# Tuning a minibinder against an archaeal hemerythrin-like protein

The target is a hemerythrin-like domain-containing protein from Archaea.

Target sequence: MGKIYEFMSGEHHEEYELLEQFKLSESPEYFENFVSGISRHMEFEEKILFPIVESHTGETENLLLEEISLQHSRIRSLIQEIRLAIKNPSANKTIPGFVSELEQLLTSHDSMEESDFYPWIDEYANSDEIKKAFEKLDSMKRNI

Starting binder: GLTPKERRRARRLRRKNRIMAVVAAILIELIERNPDPETNRRLRKALRRVRRFLWLAARALERLAAKEREQ

All structures and outcomes here come from computation, and no affinity has been measured.

## The binder's second helix

What does Arg49→Glu/Leu56→Phe/Arg59→Ser do to the starting binder?

Prediction: Affinity falls sharply, and no reliable complex emerges. Arg49 and Arg59 originally form salt bridges with target Glu123 and Glu67, while Leu56 rests against target Leu63, Leu64 and Glu67. Removing positive charge opposite these acids is a plausible cause.

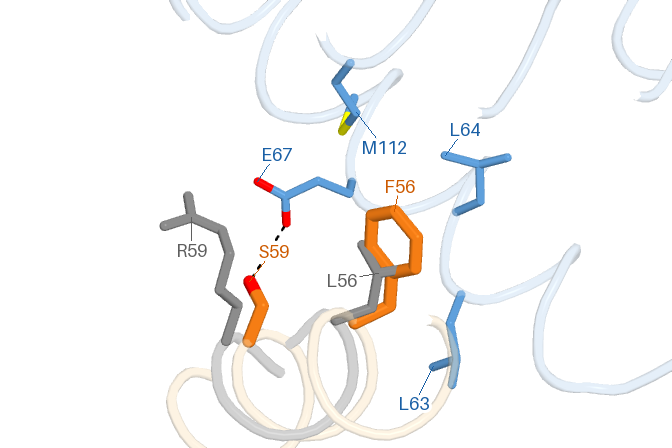
Leu56→Phe/Arg59→Ser near target Leu63, Leu64 and Glu67, with old side chains gray, new ones orange and target residues blue. Each close-up shows one of several predicted models, with close polar atoms joined by dashes; some don't hold up in repeat predictions, and the text doesn't count them.

How does Lys45→Tyr/Arg52→Tyr/Arg59→Lys fare?

Prediction: It badly underperforms in silico, with no dependable pose. The original residues pair with target Glu123, Asp116 and Glu67, respectively. Tyrosine cannot form salt bridges, and lysine has less reach than arginine, though the individual effects are unresolved.

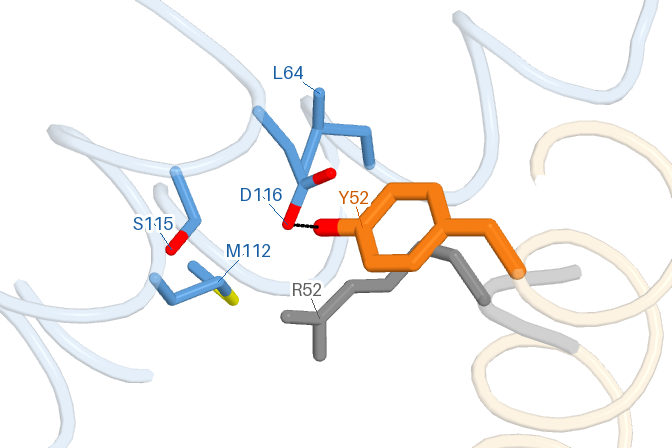
Arg52→Tyr beside target Ser115 and Asp116.

What about Arg42→Glu/Arg49→Lys/Arg52→Leu?

Prediction: Affinity rises, and this variant becomes the working design. Lys49 pairs with target Glu61, leaving Arg49's partners Glu123 and Tyr124. Leu52 trades polar bonds to target Ser115 and Asp116 for packing against Thr60 and Asp116, and binder Arg12 gains a bridge to target Glu59. Position 42 makes no lasting contact either way. The gain may reflect these rearranged pairings and nonpolar packing together.

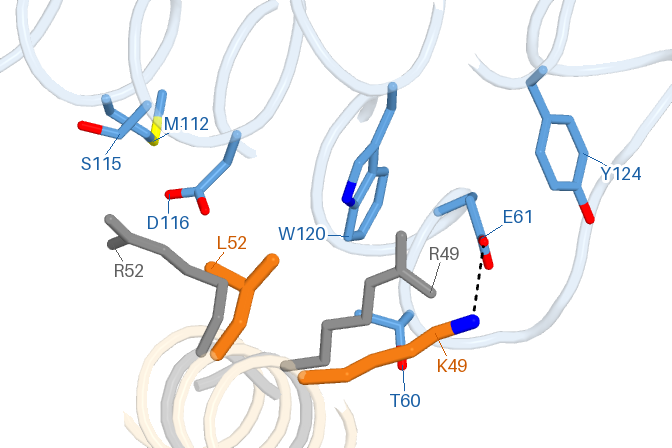
Arg49→Lys/Arg52→Leu among target Thr60, Glu61, Asp116 and Tyr124.

## Both helices along target residues 59–70

Where does Leu13→Glu/Lys49→Tyr lead?

Prediction: Binding is severely impaired, and the pose becomes uncertain. Leu13 only grazes target Glu59 and Leu63, but glutamate there could repel the nearby acid. Tyr49 also lacks the charge that pairs with target Glu61.

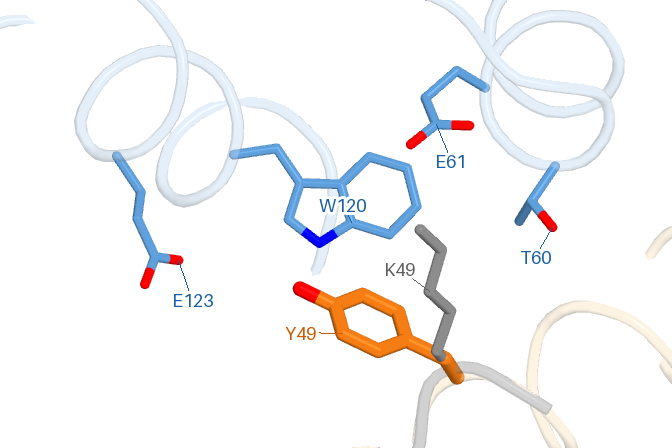
Lys49→Tyr near target Thr60 and Glu61, overlaid on the earlier pose.

What follows from Arg9→Tyr/Arg59→Leu/Arg63→Ile?

Prediction: The mutations are highly damaging, leaving no credible docking. These arginines bridge to target Glu66 and Glu67, and Arg63 also lies against target Leu70. Hydrophobic replacements might preserve some packing but cannot balance the acids.

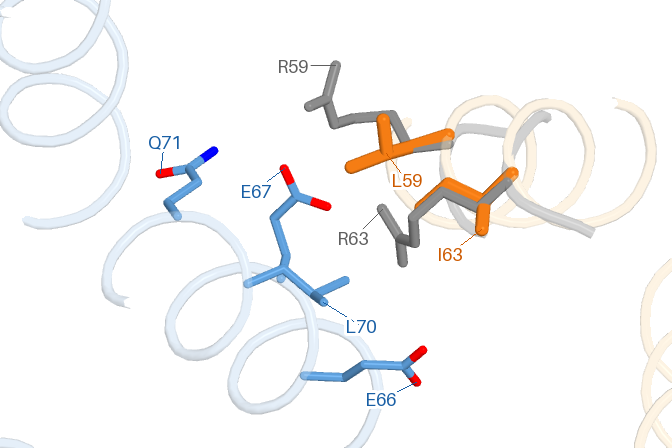
Arg59→Leu/Arg63→Ile near target Glu66, Glu67 and Leu70, overlaid on the earlier pose.

And Arg9→Lys/Arg59→Lys/Arg63→Met, at the same positions?

Prediction: Affinity again drops steeply, without a trustworthy pose. Positive charge survives at 9 and 59, so arginine's reach and broad hydrogen-bonding tip may matter for target Glu66 and Glu67. The lost charge at 63 could also be responsible.

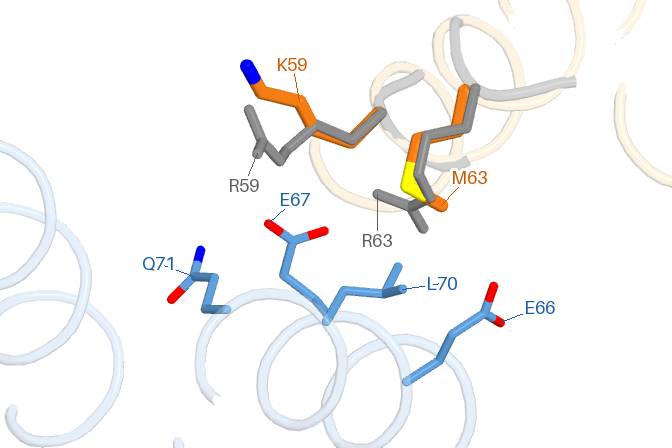
Arg59→Lys/Arg63→Met near target Glu66, Glu67 and Leu70, overlaid on the earlier pose.

How does the binder respond to Leu13→Phe/Leu52→Pro?

Prediction: It performs far worse in silico and has no convincing placement. Leu52 sits against target Thr60 and Asp116, within helix 2, which proline probably distorts by removing a backbone hydrogen bond. Phenylalanine may also crowd the lightly engaged position 13.

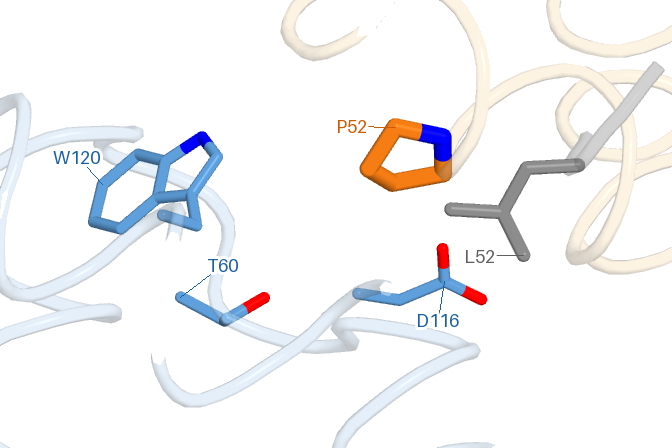
Leu52→Pro near target Thr60, Asp116 and Trp120.

## Around target residues 112–124 and the neighboring helix

What happens with Ile31→Val/Arg48→Phe?

Prediction: Binding improves, and the working design takes both mutations. Arg48's bonds to target Asp116 and the Ser115 backbone give way to Phe48 packing against Asp116, Trp120 and Tyr124. Binder Lys45 adds packing with target Glu123 and a backbone hydrogen bond with Tyr124. Position 31 has no stable target contact, so the aromatic packing is the likelier, though unisolated, explanation.

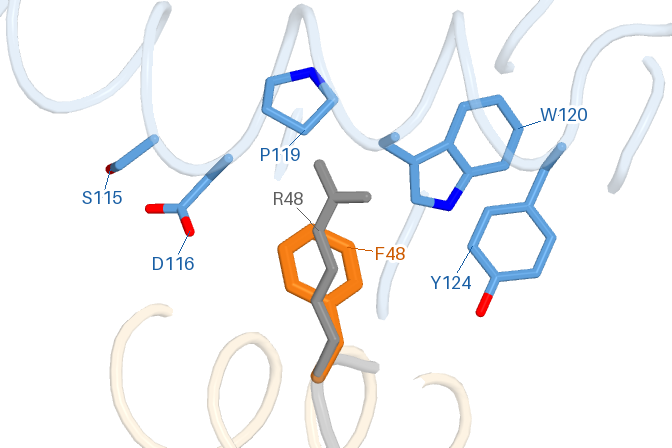
Arg48→Phe near target Asp116, Trp120 and Tyr124, with the old binder overlaid on the new pose.

What is the effect of Leu13→Tyr/Lys49→Leu/Ala57→Asp?

Prediction: The combination is very damaging, and no pose is well supported. Leu49 cannot reproduce lysine's bridge to target Glu61. Leu13 and Ala57 both brush target Leu63, a nonpolar neighbor that may suit neither a bulky tyrosine nor a charged aspartate.

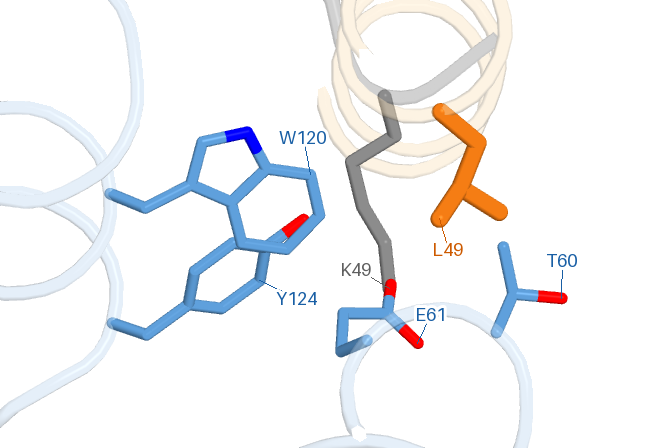
Lys49→Leu near target Glu61 and Tyr124.

How does Trp55→Asp/Ala60→Val compare?

Prediction: It outperforms the working design in silico and replaces it. The contacts explain this poorly. Trp55's packing against target Glu67 and Met112 disappears, Asp55 approaches the like-charged target Asp116, and binder Arg63 loses its bridge to target Glu66. Val60, like alanine, only skims target Leu63. Binder Leu52 does gain contact with target Leu64, perhaps reflecting a closer fit.

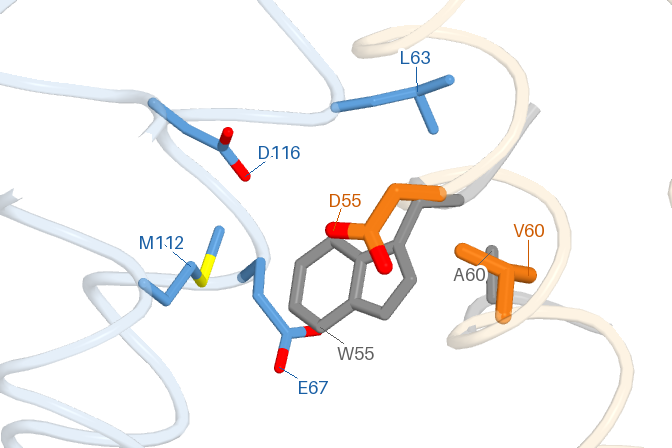
Trp55→Asp/Ala60→Val near target Leu63, Glu67, Met112 and Asp116.

What comes of Lys16→Glu/Val50→Ala/Ala58→Gly?

Prediction: Affinity falls a long way, and the docking is unresolved. Lys16 bridges to target Glu59, so reversing its charge probably introduces repulsion. Positions 50 and 58 make no persistent target contact, although glycine could destabilize the helix.

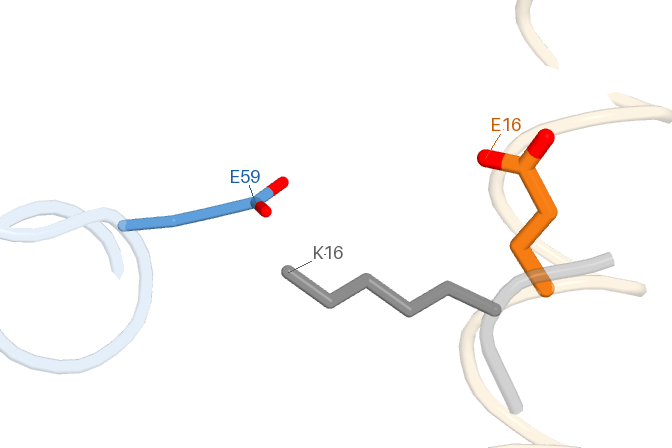
Lys16→Glu beside target Glu59, overlaid on the earlier pose.

## Binder positions 45–59 and Arg9

What does Phe48→Arg/Lys49→Asp do?

Prediction: It impairs binding. Phe48 nestles against target Asp116, Pro119, Trp120 and Tyr124, whereas the restored arginine finds no stable partner. Asp49 loses the bridge to target Glu61 and merely grazes Thr60. Binder Lys45 and Leu52 also shed contacts, suggesting a wider loosening.

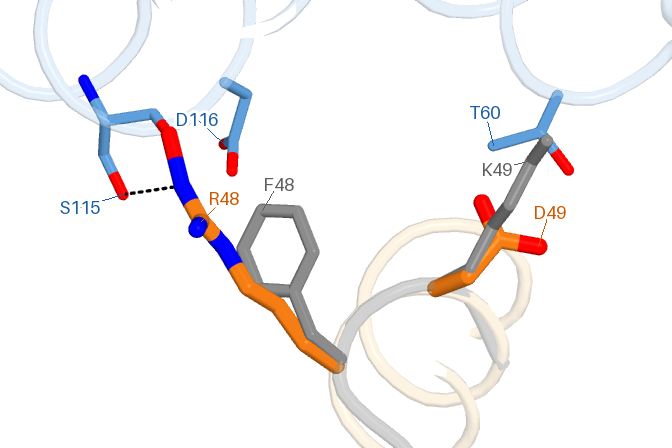
Phe48→Arg/Lys49→Asp near target Thr60, Ser115 and Asp116, with the old binder overlaid on the new pose.

How about Lys45→Gln/Arg59→Asn?

Prediction: This variant underperforms in silico. Gln45 keeps the backbone hydrogen bond with target Tyr124 but replaces the Glu123 salt bridge with a hydrogen bond. Asn59 scarcely reaches target Glu67, where arginine both paired and packed, also touching Met112. Neutral amides appear to be weaker partners for these acids.

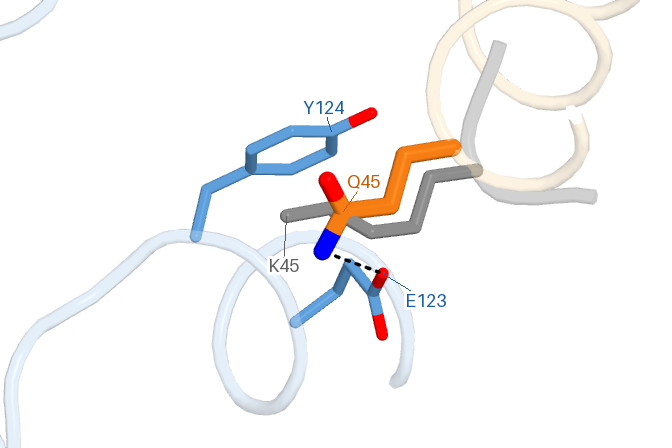
Lys45→Gln beside target Glu123 and Tyr124.

Where does Phe48→Met/Phe53→Ser leave the interface?

Prediction: Binding is greatly impaired, with no reliable arrangement. Phe48 covers the target patch around Trp120, and Phe53 lies against target Glu59, Thr60 and Leu63. Flexible methionine and small, polar serine probably cannot replace those broad surfaces.

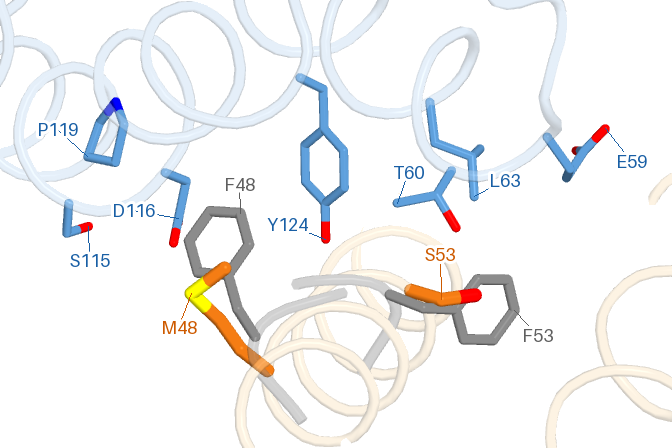
Phe48→Met/Phe53→Ser near target Thr60, Leu63, Pro119 and Tyr124.

What is the outcome of Arg9→Gln/Lys45→Met?

Prediction: Affinity falls markedly. Gln9 loses the bridge to target Glu66. Met45 packs against target Glu123 and Tyr124 and retains the backbone hydrogen bond, but has no charge to pair. Binder Arg59 also lets go of target Glu67. The small packing gains apparently cannot offset the lost salt bridges.

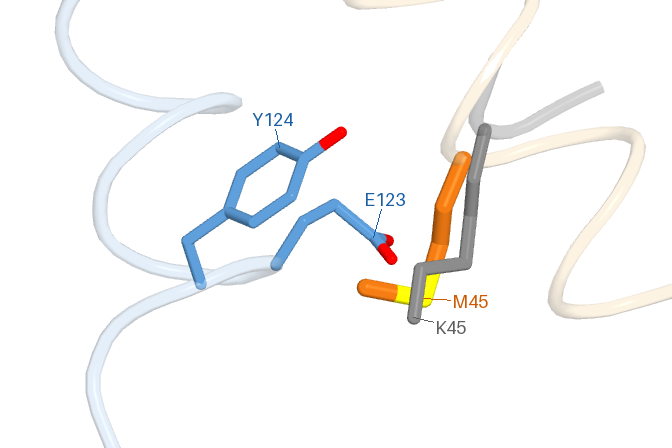
Lys45→Met beside target Glu123 and Tyr124.

What about Arg9→Val/Phe48→Tyr?

Prediction: The pair is severely damaging and yields no dependable complex. Valine cannot bridge to target Glu66. Tyrosine keeps the ring at 48 but adds a hydroxyl that might fit poorly near target Pro119 and Trp120. Every variant changing Arg9 fares much worse, so Tyr48 need not be the cause.

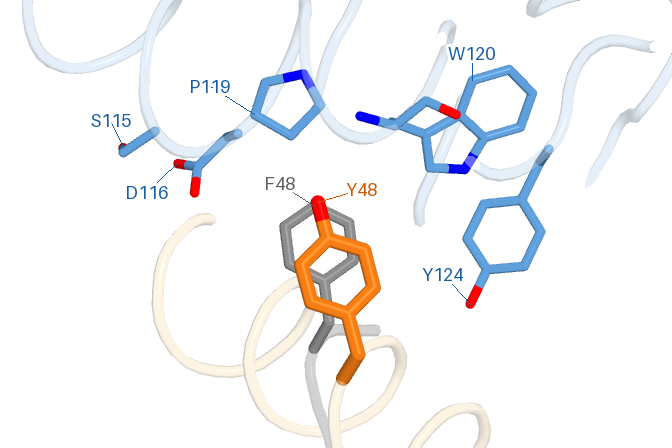
Phe48→Tyr near target Pro119, Trp120 and Tyr124.

How does Lys49→Asn/Leu52→Ile perform?

Prediction: Affinity declines. Asn49 hydrogen-bonds to target Thr60 and Glu61 in place of the Glu61 salt bridge. Ile52 keeps target Thr60 and Asp116 but exchanges Leu64 for Trp120, and binder Arg12 loses its bridge to target Glu59. The new contacts seem not to compensate for the lost charge pairs.

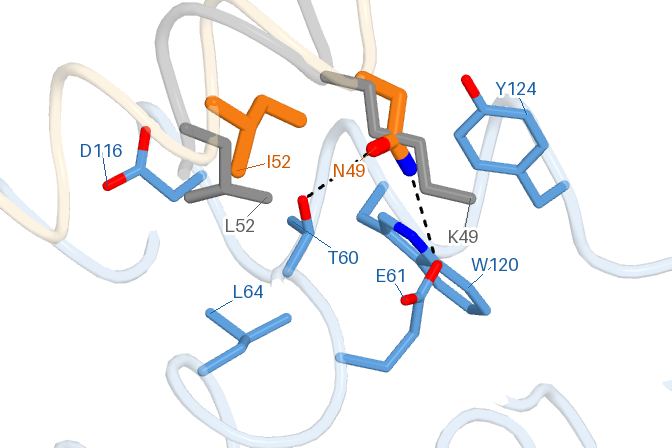
Lys49→Asn/Leu52→Ile among target Thr60, Glu61, Leu64 and Trp120.

What results from Asp55→Ile/Leu56→Met?

Prediction: It underperforms in silico. Ile55 removes the like-charge encounter with target Asp116 while hardly touching it. Met56 keeps leucine's target contacts, Leu63, Leu64 and Glu67, and adds Met112. Binder Phe48 loses its packing on target Asp116, but the contacts offer no clear explanation.

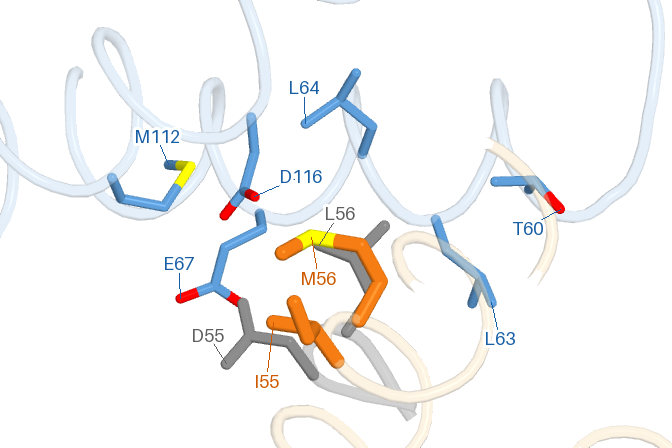
Asp55→Ile/Leu56→Met near target Leu63, Leu64, Met112 and Asp116.

## What this target wants from a binder

The best design overall carries Ile31→Val/Arg42→Glu/Arg48→Phe/Arg49→Lys/Leu52→Leu's place aside, as follows: Ile31→Val/Arg42→Glu/Arg48→Phe/Arg49→Lys/Arg52→Leu/Trp55→Asp/Ala60→Val. It far outperforms the start in silico and has a confidently modelled interface.

Final binder: GLTPKERRRARRLRRKNRIMAVVAAILIELVERNPDPETNRELRKALFKVRLFLDLAARVLERLAAKEREQ

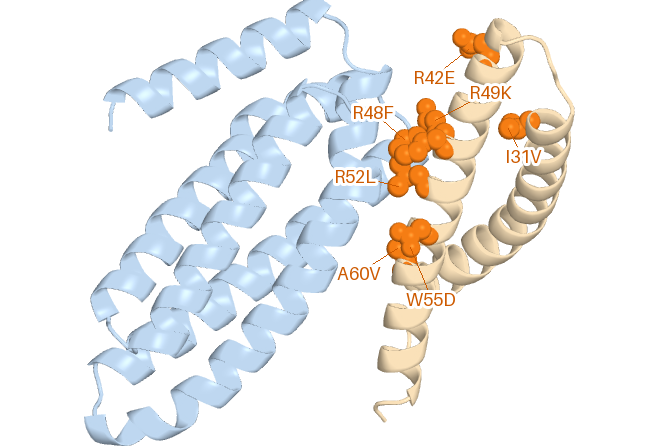
The final complex, with the target pale blue, the binder pale orange and side chains that differ from the start as orange spheres.

The predictions favor long, positive side chains facing the target's glutamates. Binder Arg9 meets Glu66, Arg12 and Lys16 meet Glu59, Lys45 meets Glu123, Lys49 meets Glu61, and Arg59 and Arg63 meet Glu67.

Among those charges, they favor nonpolar packing: binder Phe48 against the target's Pro119, Trp120 and Tyr124, and binder Leu52, Phe53 and Leu56 across target Thr60, Leu63 and Leu64. A salt bridge is not always the preferred contact, since both 48 and 52 begin as arginines paired with target Asp116. Binder Asp55 belongs to an improved variant, but its own benefit is unclear.

The predictions argue against neutralizing or reversing the glutamate-facing charges, shortening Arg9 or Arg59, replacing the phenylalanines, putting bulk or acid at 13, and placing proline within helix 2. Every variant combines mutations, so these preferences for individual positions remain inferences.